Biochemist: What surface of the target does this nanobody cover? The target is a bacterial hydrogenase maturation protease.

Target sequence: MIFEEQLRGGVSAPPRKILILGVGNLLLKDDGFGVHLINSLKDTAFPPNITLLEAGTVSHQLIPLLRETDHLIVVDVVEAGDMPGSLFRFSPDDMNFPSEQKASLHQISLIDVLRMAELTGSRPKTVIIGVQPKDVSSWSLEMSEELKAVLPRVRELIFEELKKLGASS

Starting nanobody: QVQLVESGGGLVQPGGSLRLSCVASGFTVRDYQMNWFRQAPGKEREFVAGVYWSGGSTYYADSVKGRFTVSRDDAKNTVYLQMNSLKPEDTGVYYCKRVSEDIRGNLWGQGTQVTVSS

Modelled complex:
């Protein structure tokens, strides 16, 4: 719900801009999880302040968009040494959590790009929904059974995040 | 108070068996993914076996497939690791982990020592 009625007689704040970003290579089995998630949301009618985007990696070309974004939700696979389909909700500031054995190239790029956005203006408040993959190297558009099974839960987590952001706006 | 307590470790000869228990307090194990990890001296902690949320589906590291079985007893709020055909390479401290969808909700037990030696 948008408070457009108040613009005639007063001041209202625009709704917060939210970017939902799915990261990965669709052609490399589980590495495409973020892209599959974005594709699964394309039939949902989101308000105009919510943008869906997919990308192979997070690059400096996203910095202008990130600087104008208030909240970023990133969906990506995360190698955490857990069993396939394990879900991890965290922020970039939590990157030192004990179960993280190695940062992926996706995560390193995300941290660098967010830092550059902040240094050159501002950066969004960011949450990462990570999924432990099974196979990120085989050529396939089809994910492992474990990752297909968790996709609906990740959709639910995104809607939970959106509710939190709507309650605070 | 939320905690996990592992037990059942010990000294065993190669080829022997042990059953580890992980008793949970303050939460219901059925509601969470529950994993076993192990850590040998001087090595990083590694995944061993896990049980998904409901339905009881299980997953094993390649190094333990066919020898180890993870199970869950919801009535006792306990996760078990049955270890058969033990090898010296299985030596280490075994930890139970509650996996939370929010990283801040992850919970580790204190661990139980397993030593496989002649």
């Amino acid at each position: 719900m948008i408070f457009e009625e108040q613009l005639r007689g007063g001041v209202s704040a625009p709704p917060r801009k939210i970017l939902i970003l799915g990261v990965g290579n669709l052609l490399l089995k589980d590495d495409g999880f973020g892209v599959h998630l974005i594709n699964s949301l394309k039939d949902t009618a989101f308000p105009p302040n919510i943008t869906l985007l997919e990308a192979g990696t997070v690059s400096h070309q996203l910095i202008p968009l990130l600087r104008e974004t208030d909240h970023l939700i990133v969906v990506d696979v995360v190698e955490a040494g857990d069993m396939p389909g394990s879900l991890f909700r965290f922020s970039p500031d939590d990157m030192n959590f004990p179960s993280e054995q190695k940062a992926s190239l996706h995560q390193i790029s995300l941290i660098d790009v967010l830092r550059m956005a902040e240094l050159t203006g501002s950066r969004p408040k960011t949450v990462i929904i990570g999924v432990q993959p099974k196979d990120v190297s085989s050529w396939s558009l089809e994910m492992s059974e474990e990752l297909k099974a968790v996709l609906p839960r990740v959709r639910e987590l995104i809607f939970e995040e959106l509710k939190k952001l709507g309650a605070s706006s | 108070q939320v905690q996990l307590v592992e037990s059942g470790g010990g000294l065993v000869q190669p080829g022997g068996s042990l059953r580890l228990s992980c008793v949970a307090s303050g939460f219901t194990v059925r509601d969470y993914q529950m994993n076993w990890f192990r850590q040998a001296p001087g090595k990083e902690r590694e995944f061993v076996a896990g049980v998904y949320w409901s339905g009881g589906s299980t997953y094993y590291a390649d190094s333990v497939k066919g020898r180890f079985t993870v199970s869950r007893d919801d009535a006792k709020n306990t996760v078990y690791l049955q270890m058969n055909s033990l090898k010296p390479e299985d030596t280490g401290v075994y930890y139970c982990k509650r996996v939370s969808e929010d990283i801040r909700g992850n919970l580790w037990g204190q661990g139980t020592q397993v030593t496989v030696s002649s």

Structural biologist: It covers a loop carrying the target's D82, M83 and P84, and the following strand, from S86 to F90, with F97 and R153 alongside. Numbering runs sequentially along each chain, without an antibody scheme. All structures and binding outcomes here are computed, and none comes from an assay.

Biochemist: Take the starting design as the template, meaning the best so far. Is Y52->F/S100->T predicted to bind worse?

Structural biologist: Yes, far worse, with no reliable binding pose. In the template, Y52 in CDR2 rests against the target's M83 and hydrogen bonds to the backbone of P84, while S100 in CDR3 only grazes L87. Phenylalanine keeps the ring but lacks the hydroxyl, so losing that bond is a plausible cause, though this trial cannot separate the substitutions.

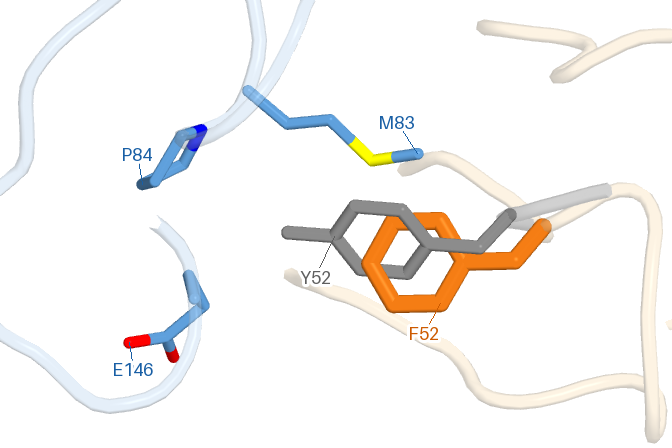
Y52->F is overlaid on the template's pose near target M83, P84 and E146, with the old side chain gray, the new one orange and target residues blue. Here and below, any dashes link polar atoms that lie close in one sampled model; some don't hold up in repeat predictions, and the text doesn't count them.

Biochemist: Could V99->T/S100->D tighten the modelled hold?

Structural biologist: Yes, the predicted hold is tighter. V99 in CDR3 only brushes the target's D82, whereas threonine, similar in shape but bearing a hydroxyl, hydrogen bonds to it. D100 touches L87 as lightly as serine does. Elsewhere, the binder's Q33 gains a hydrogen bond to D82, and its R104 no longer sits near the target's like-charged R89. Better pairing of D82 may explain the gain, but neither substitution is tried alone. This variant becomes the template.

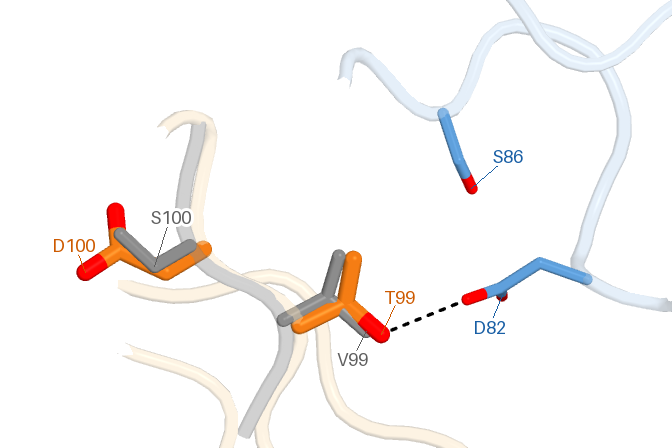
V99->T/S100->D is shown with target D82 and S86.

Biochemist: What does D102->N/I103->T do to predicted binding strength?

Structural biologist: It falls sharply, and no dependable pose emerges. In this template's CDR3, D102 has only slight contact with the target's R89, while I103 makes a backbone-to-backbone hydrogen bond with R89 and lies against F90. The pair removes a negative charge near an arginine and puts a polar group by an aromatic ring. Either could be costly.

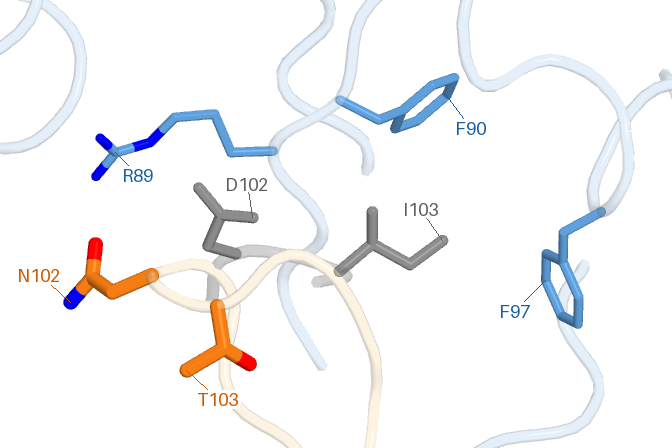
D102->N/I103->T is overlaid on the template's pose near target R89, F90 and F97.

Biochemist: Does G50->I give better predicted affinity than the template?

Structural biologist: No, much poorer, and the model cannot place the binder with confidence. G50 in CDR2 just reaches the target's M83. Glycine has no side chain, so I infer that it leaves room for the methionine that isoleucine would take up.

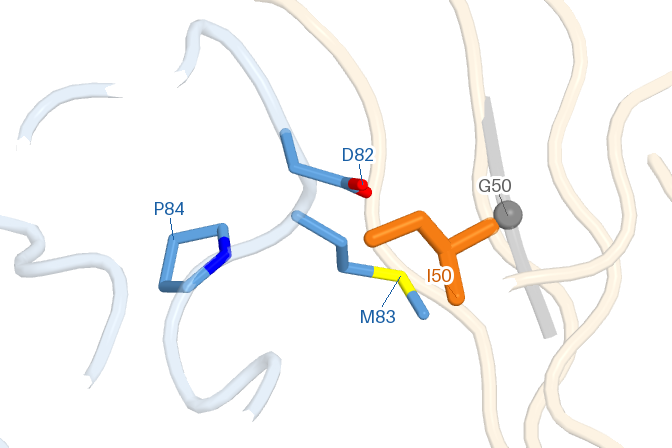
G50->I is overlaid on the template's pose near target D82, M83 and P84.

Biochemist: Is Q33->L/Y52->G expected to be a worse binder?

Structural biologist: Yes, much worse, without a convincing pose. Q33 in CDR1 hydrogen bonds to the target's D82 and S86 and leans on M83. Leucine cannot make those side-chain bonds, and glycine at 52 removes both the ring against M83 and the likely hydrogen-bond donor to P84. The loss cannot be pinned on either alone.

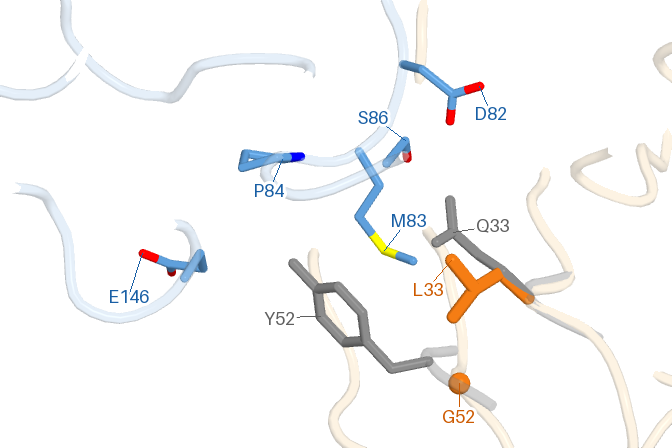
Q33->L/Y52->G is overlaid on the template's pose near target D82, M83, P84, S86 and E146.

Biochemist: Could Y59->F give a firmer hold in the model?

Structural biologist: No, the predicted hold is far looser, and the pose becomes uncertain. Y59 in CDR2 sits against the target's M83 and P84, which phenylalanine should also manage. Only the hydroxyl is removed, so it seems to matter, but these contacts do not show why.

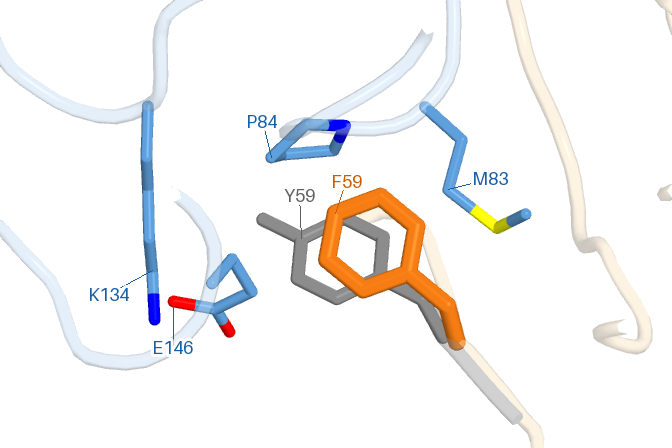
Y59->F is overlaid on the template's pose near target M83, P84, K134 and E146.

Biochemist: How does G50->V affect computed binding strength?

Structural biologist: It drops steeply, again with no trustworthy pose. Valine is smaller than isoleucine, yet still adds a branched side chain where glycine skims the target's M83. Both trials suggest that this space needs to stay open, although a backbone preference for glycine would also fit.

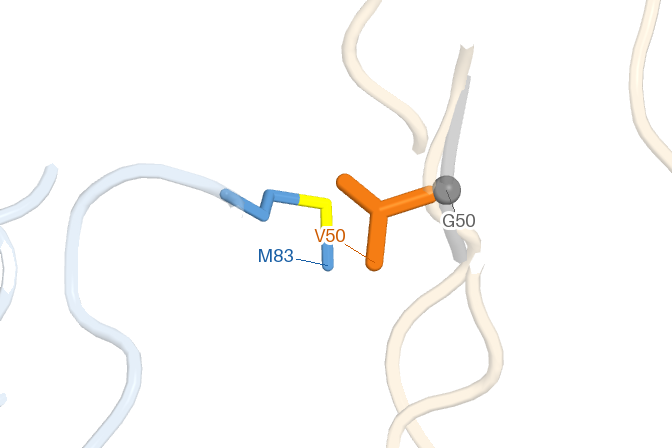
G50->V is overlaid on the template's pose near target M83.

Biochemist: Does Q33->N improve on the template's predicted affinity?

Structural biologist: Yes, predicted affinity is better. The shorter amide keeps its contact with the target's M83 but gives up the hydrogen bonds to D82 and S86. Meanwhile the binder's N35 comes against M83, T99 settles against D82, and framework residue F37 loses its contact with D82. Perhaps the smaller side chain lets the target's loop seat more snugly, outweighing the lost bonds. N33 is carried into the new template.

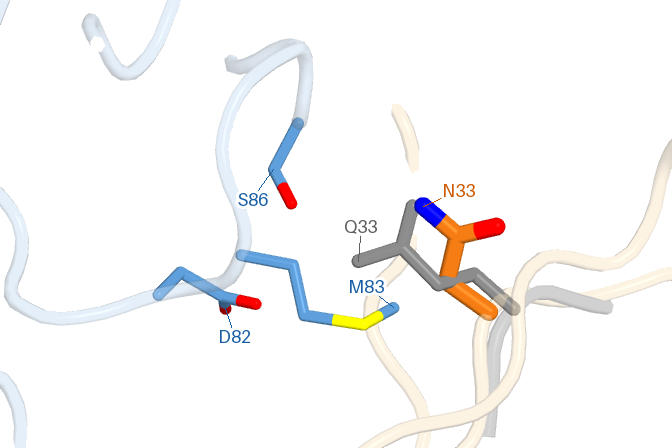
Q33->N is shown with target D82, M83 and S86.

Biochemist: Is V51->L/I103->L worse at binding in the predictions?

Structural biologist: Yes, by a wide margin, and no pose is well supported. V51 in CDR2 hardly meets the target's M83, while I103 has its backbone bond to R89 and its contact with F90. Both substitutions stay hydrophobic but move the branch point away from the backbone. That could disturb strand geometry or fit at either position.

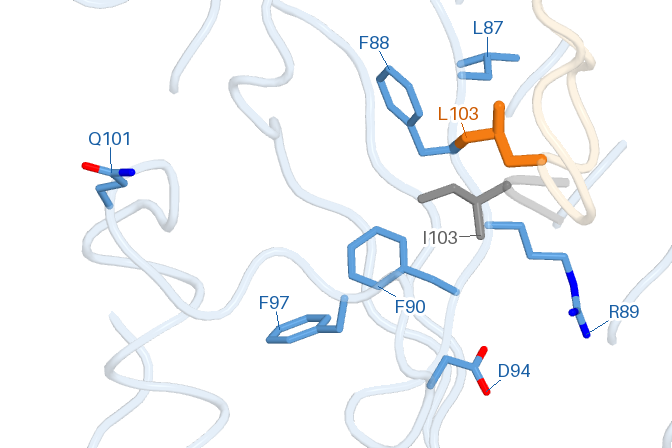
I103->L is shown with target L87, F88, R89, F90, D94, F97 and Q101.

Biochemist: Could N106->T strengthen the predicted hold?

Structural biologist: No, it is predicted to be much looser. Neither asparagine nor threonine at this CDR3 position makes a consistent contact with the target, so the contacts leave the result unexplained. An effect on the shape of CDR3 is possible.

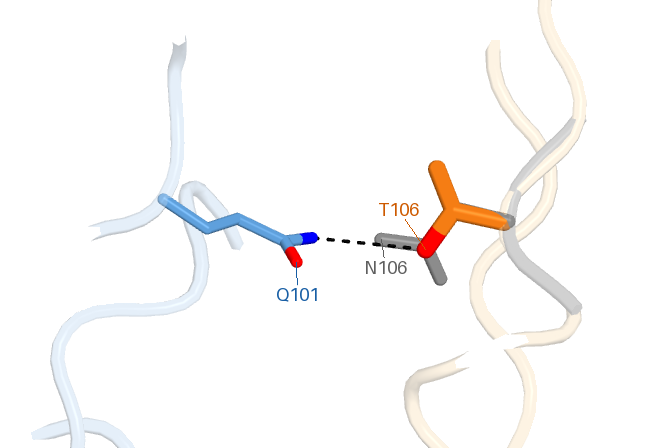
N106->T is shown near target Q101, with the template overlaid on the variant's pose.

Biochemist: What is the impact of R104->A on modelled binding strength?

Structural biologist: It decreases. In this template, R104 in CDR3 forms a salt bridge with the target's D94, whereas alanine makes no lasting contact. Losing that charge pair is the likely reason, and arginine stays.

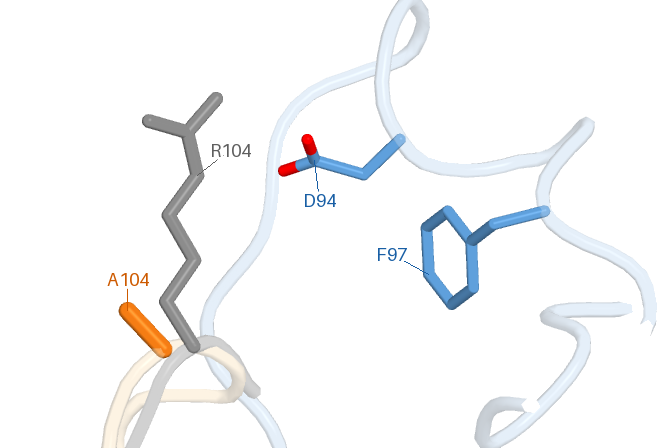
R104->A is shown with target D94 and F97.

Biochemist: Does N33->D offer better computed affinity?

Structural biologist: No, far poorer, with no credible pose. N33 rests on the target's M83. Aspartate is almost the same size, which points to charge as the problem: a carboxylate probably sits badly against methionine and near the target's acidic D82.

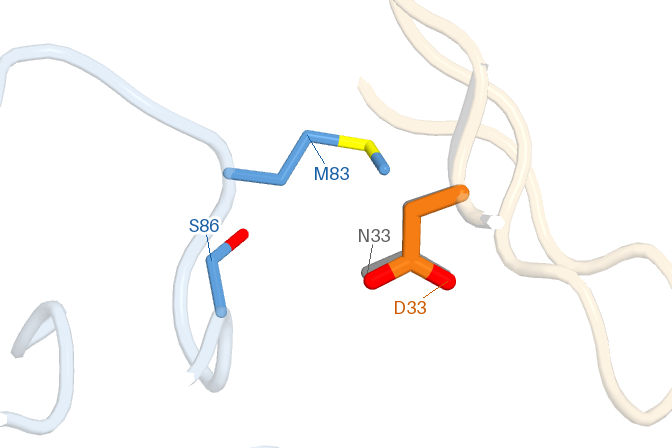
N33->D is overlaid on the template's pose near target M83 and S86.

Biochemist: Is K97->H/R104->V predicted to bind worse than the template?

Structural biologist: Yes, far worse, and the binder finds no secure placement. K97 in CDR3 forms a salt bridge with the target's D82, as R104 does with D94. Histidine is shorter than lysine and mostly neutral, and valine is uncharged, so both bridges are presumably lost. The drop exceeds that for R104->A, which hints at a role for K97, but valine's own effect is unknown.

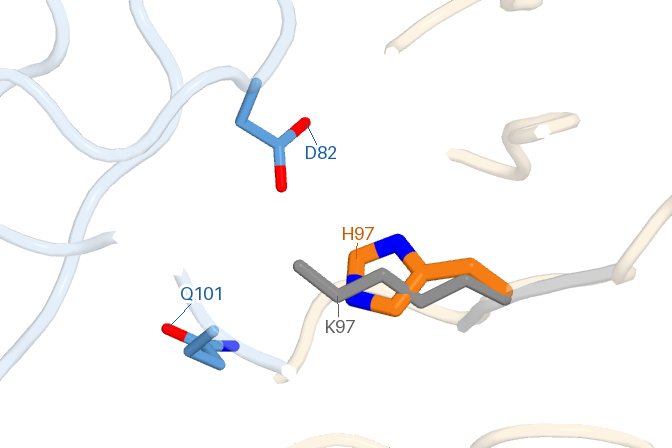
K97->H is overlaid on the template's pose near target D82 and Q101.

Biochemist: Could I103->V/N106->H give a tighter predicted hold?

Structural biologist: Yes, the modelled hold is tighter. V103 keeps the backbone bond to the target's R89 and the contact with F90, and also nestles against F88 and F97. H106 lies against F88 and F97 too, where asparagine has no stable contact. A compact branched side chain and a flat ring appear to suit this aromatic patch, though their separate contributions are unknown. Both enter the template.

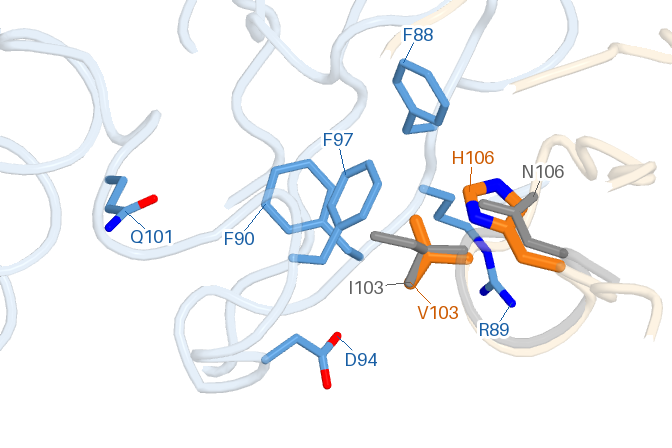
I103->V/N106->H is shown with target F88, R89, F90, D94, F97 and Q101.

Biochemist: How does N35->H/Y59->E change predicted binding strength?

Structural biologist: It decreases greatly, leaving no reliable pose. N35 in CDR1 hydrogen bonds to the target's D82 and touches M83, while Y59 covers M83 and P84. Histidine may crowd the first site, and glutamate replaces an aromatic surface with a charge at the second. Either could account for the loss.

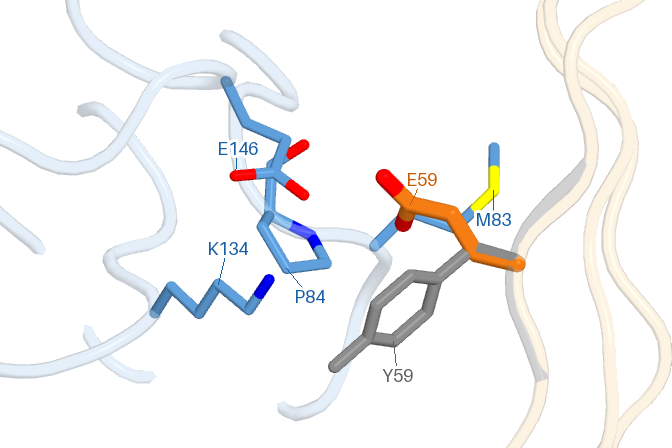
Y59->E is overlaid on the template's pose near target M83, P84, K134 and E146.

Biochemist: Which design comes out best overall?

Structural biologist: The one carrying Q33->N/V99->T/S100->D/I103->V/N106->H. It is predicted to bind far better than the starting nanobody, with a confidently modelled interface.

Final sequence: QVQLVESGGGLVQPGGSLRLSCVASGFTVRDYNMNWFRQAPGKEREFVAGVYWSGGSTYYADSVKGRFTVSRDDAKNTVYLQMNSLKPEDTGVYYCKRTDEDVRGHLWGQGTQVTVSS

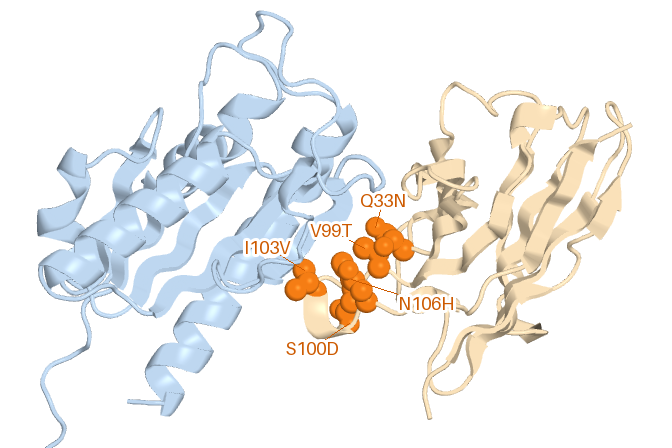
The final complex is shown with the target pale blue, the binder pale orange and side chains that differ from the start as orange spheres.

Biochemist: So what does this target want from a binder?

Structural biologist: The predictions favor surrounding the target's D82 with a positive charge and neutral hydrogen-bond partners, supplied by the binder's K97, N35 and T99. Around the target's M83 and P84, they favor the binder's aromatic F47, Y52 and Y59, a short neutral amide at 33, and glycine at 50. Framework F37 rests beside them on the target's G81.

Along the target's strand, the favored CDR3 pairs its backbone with R89 through E101 and V103, while the acidic E101 and D102 form salt bridges with R153 and R89, respectively. The binder's V103 and H106 cover the patch formed by the target's F88, F90 and F97. Arginine is preferred to alanine at binder position 104, although its bridge to D94 is not a steady feature of the final model.

In the binder, the predictions argue against branched bulk at 50, a negative charge at 33, removing the hydroxyl at 59, and threonine at 106. Replacing N35, Y52, K97 or D102, or putting leucine or threonine at 103, also looks risky, but that evidence comes only from paired substitutions.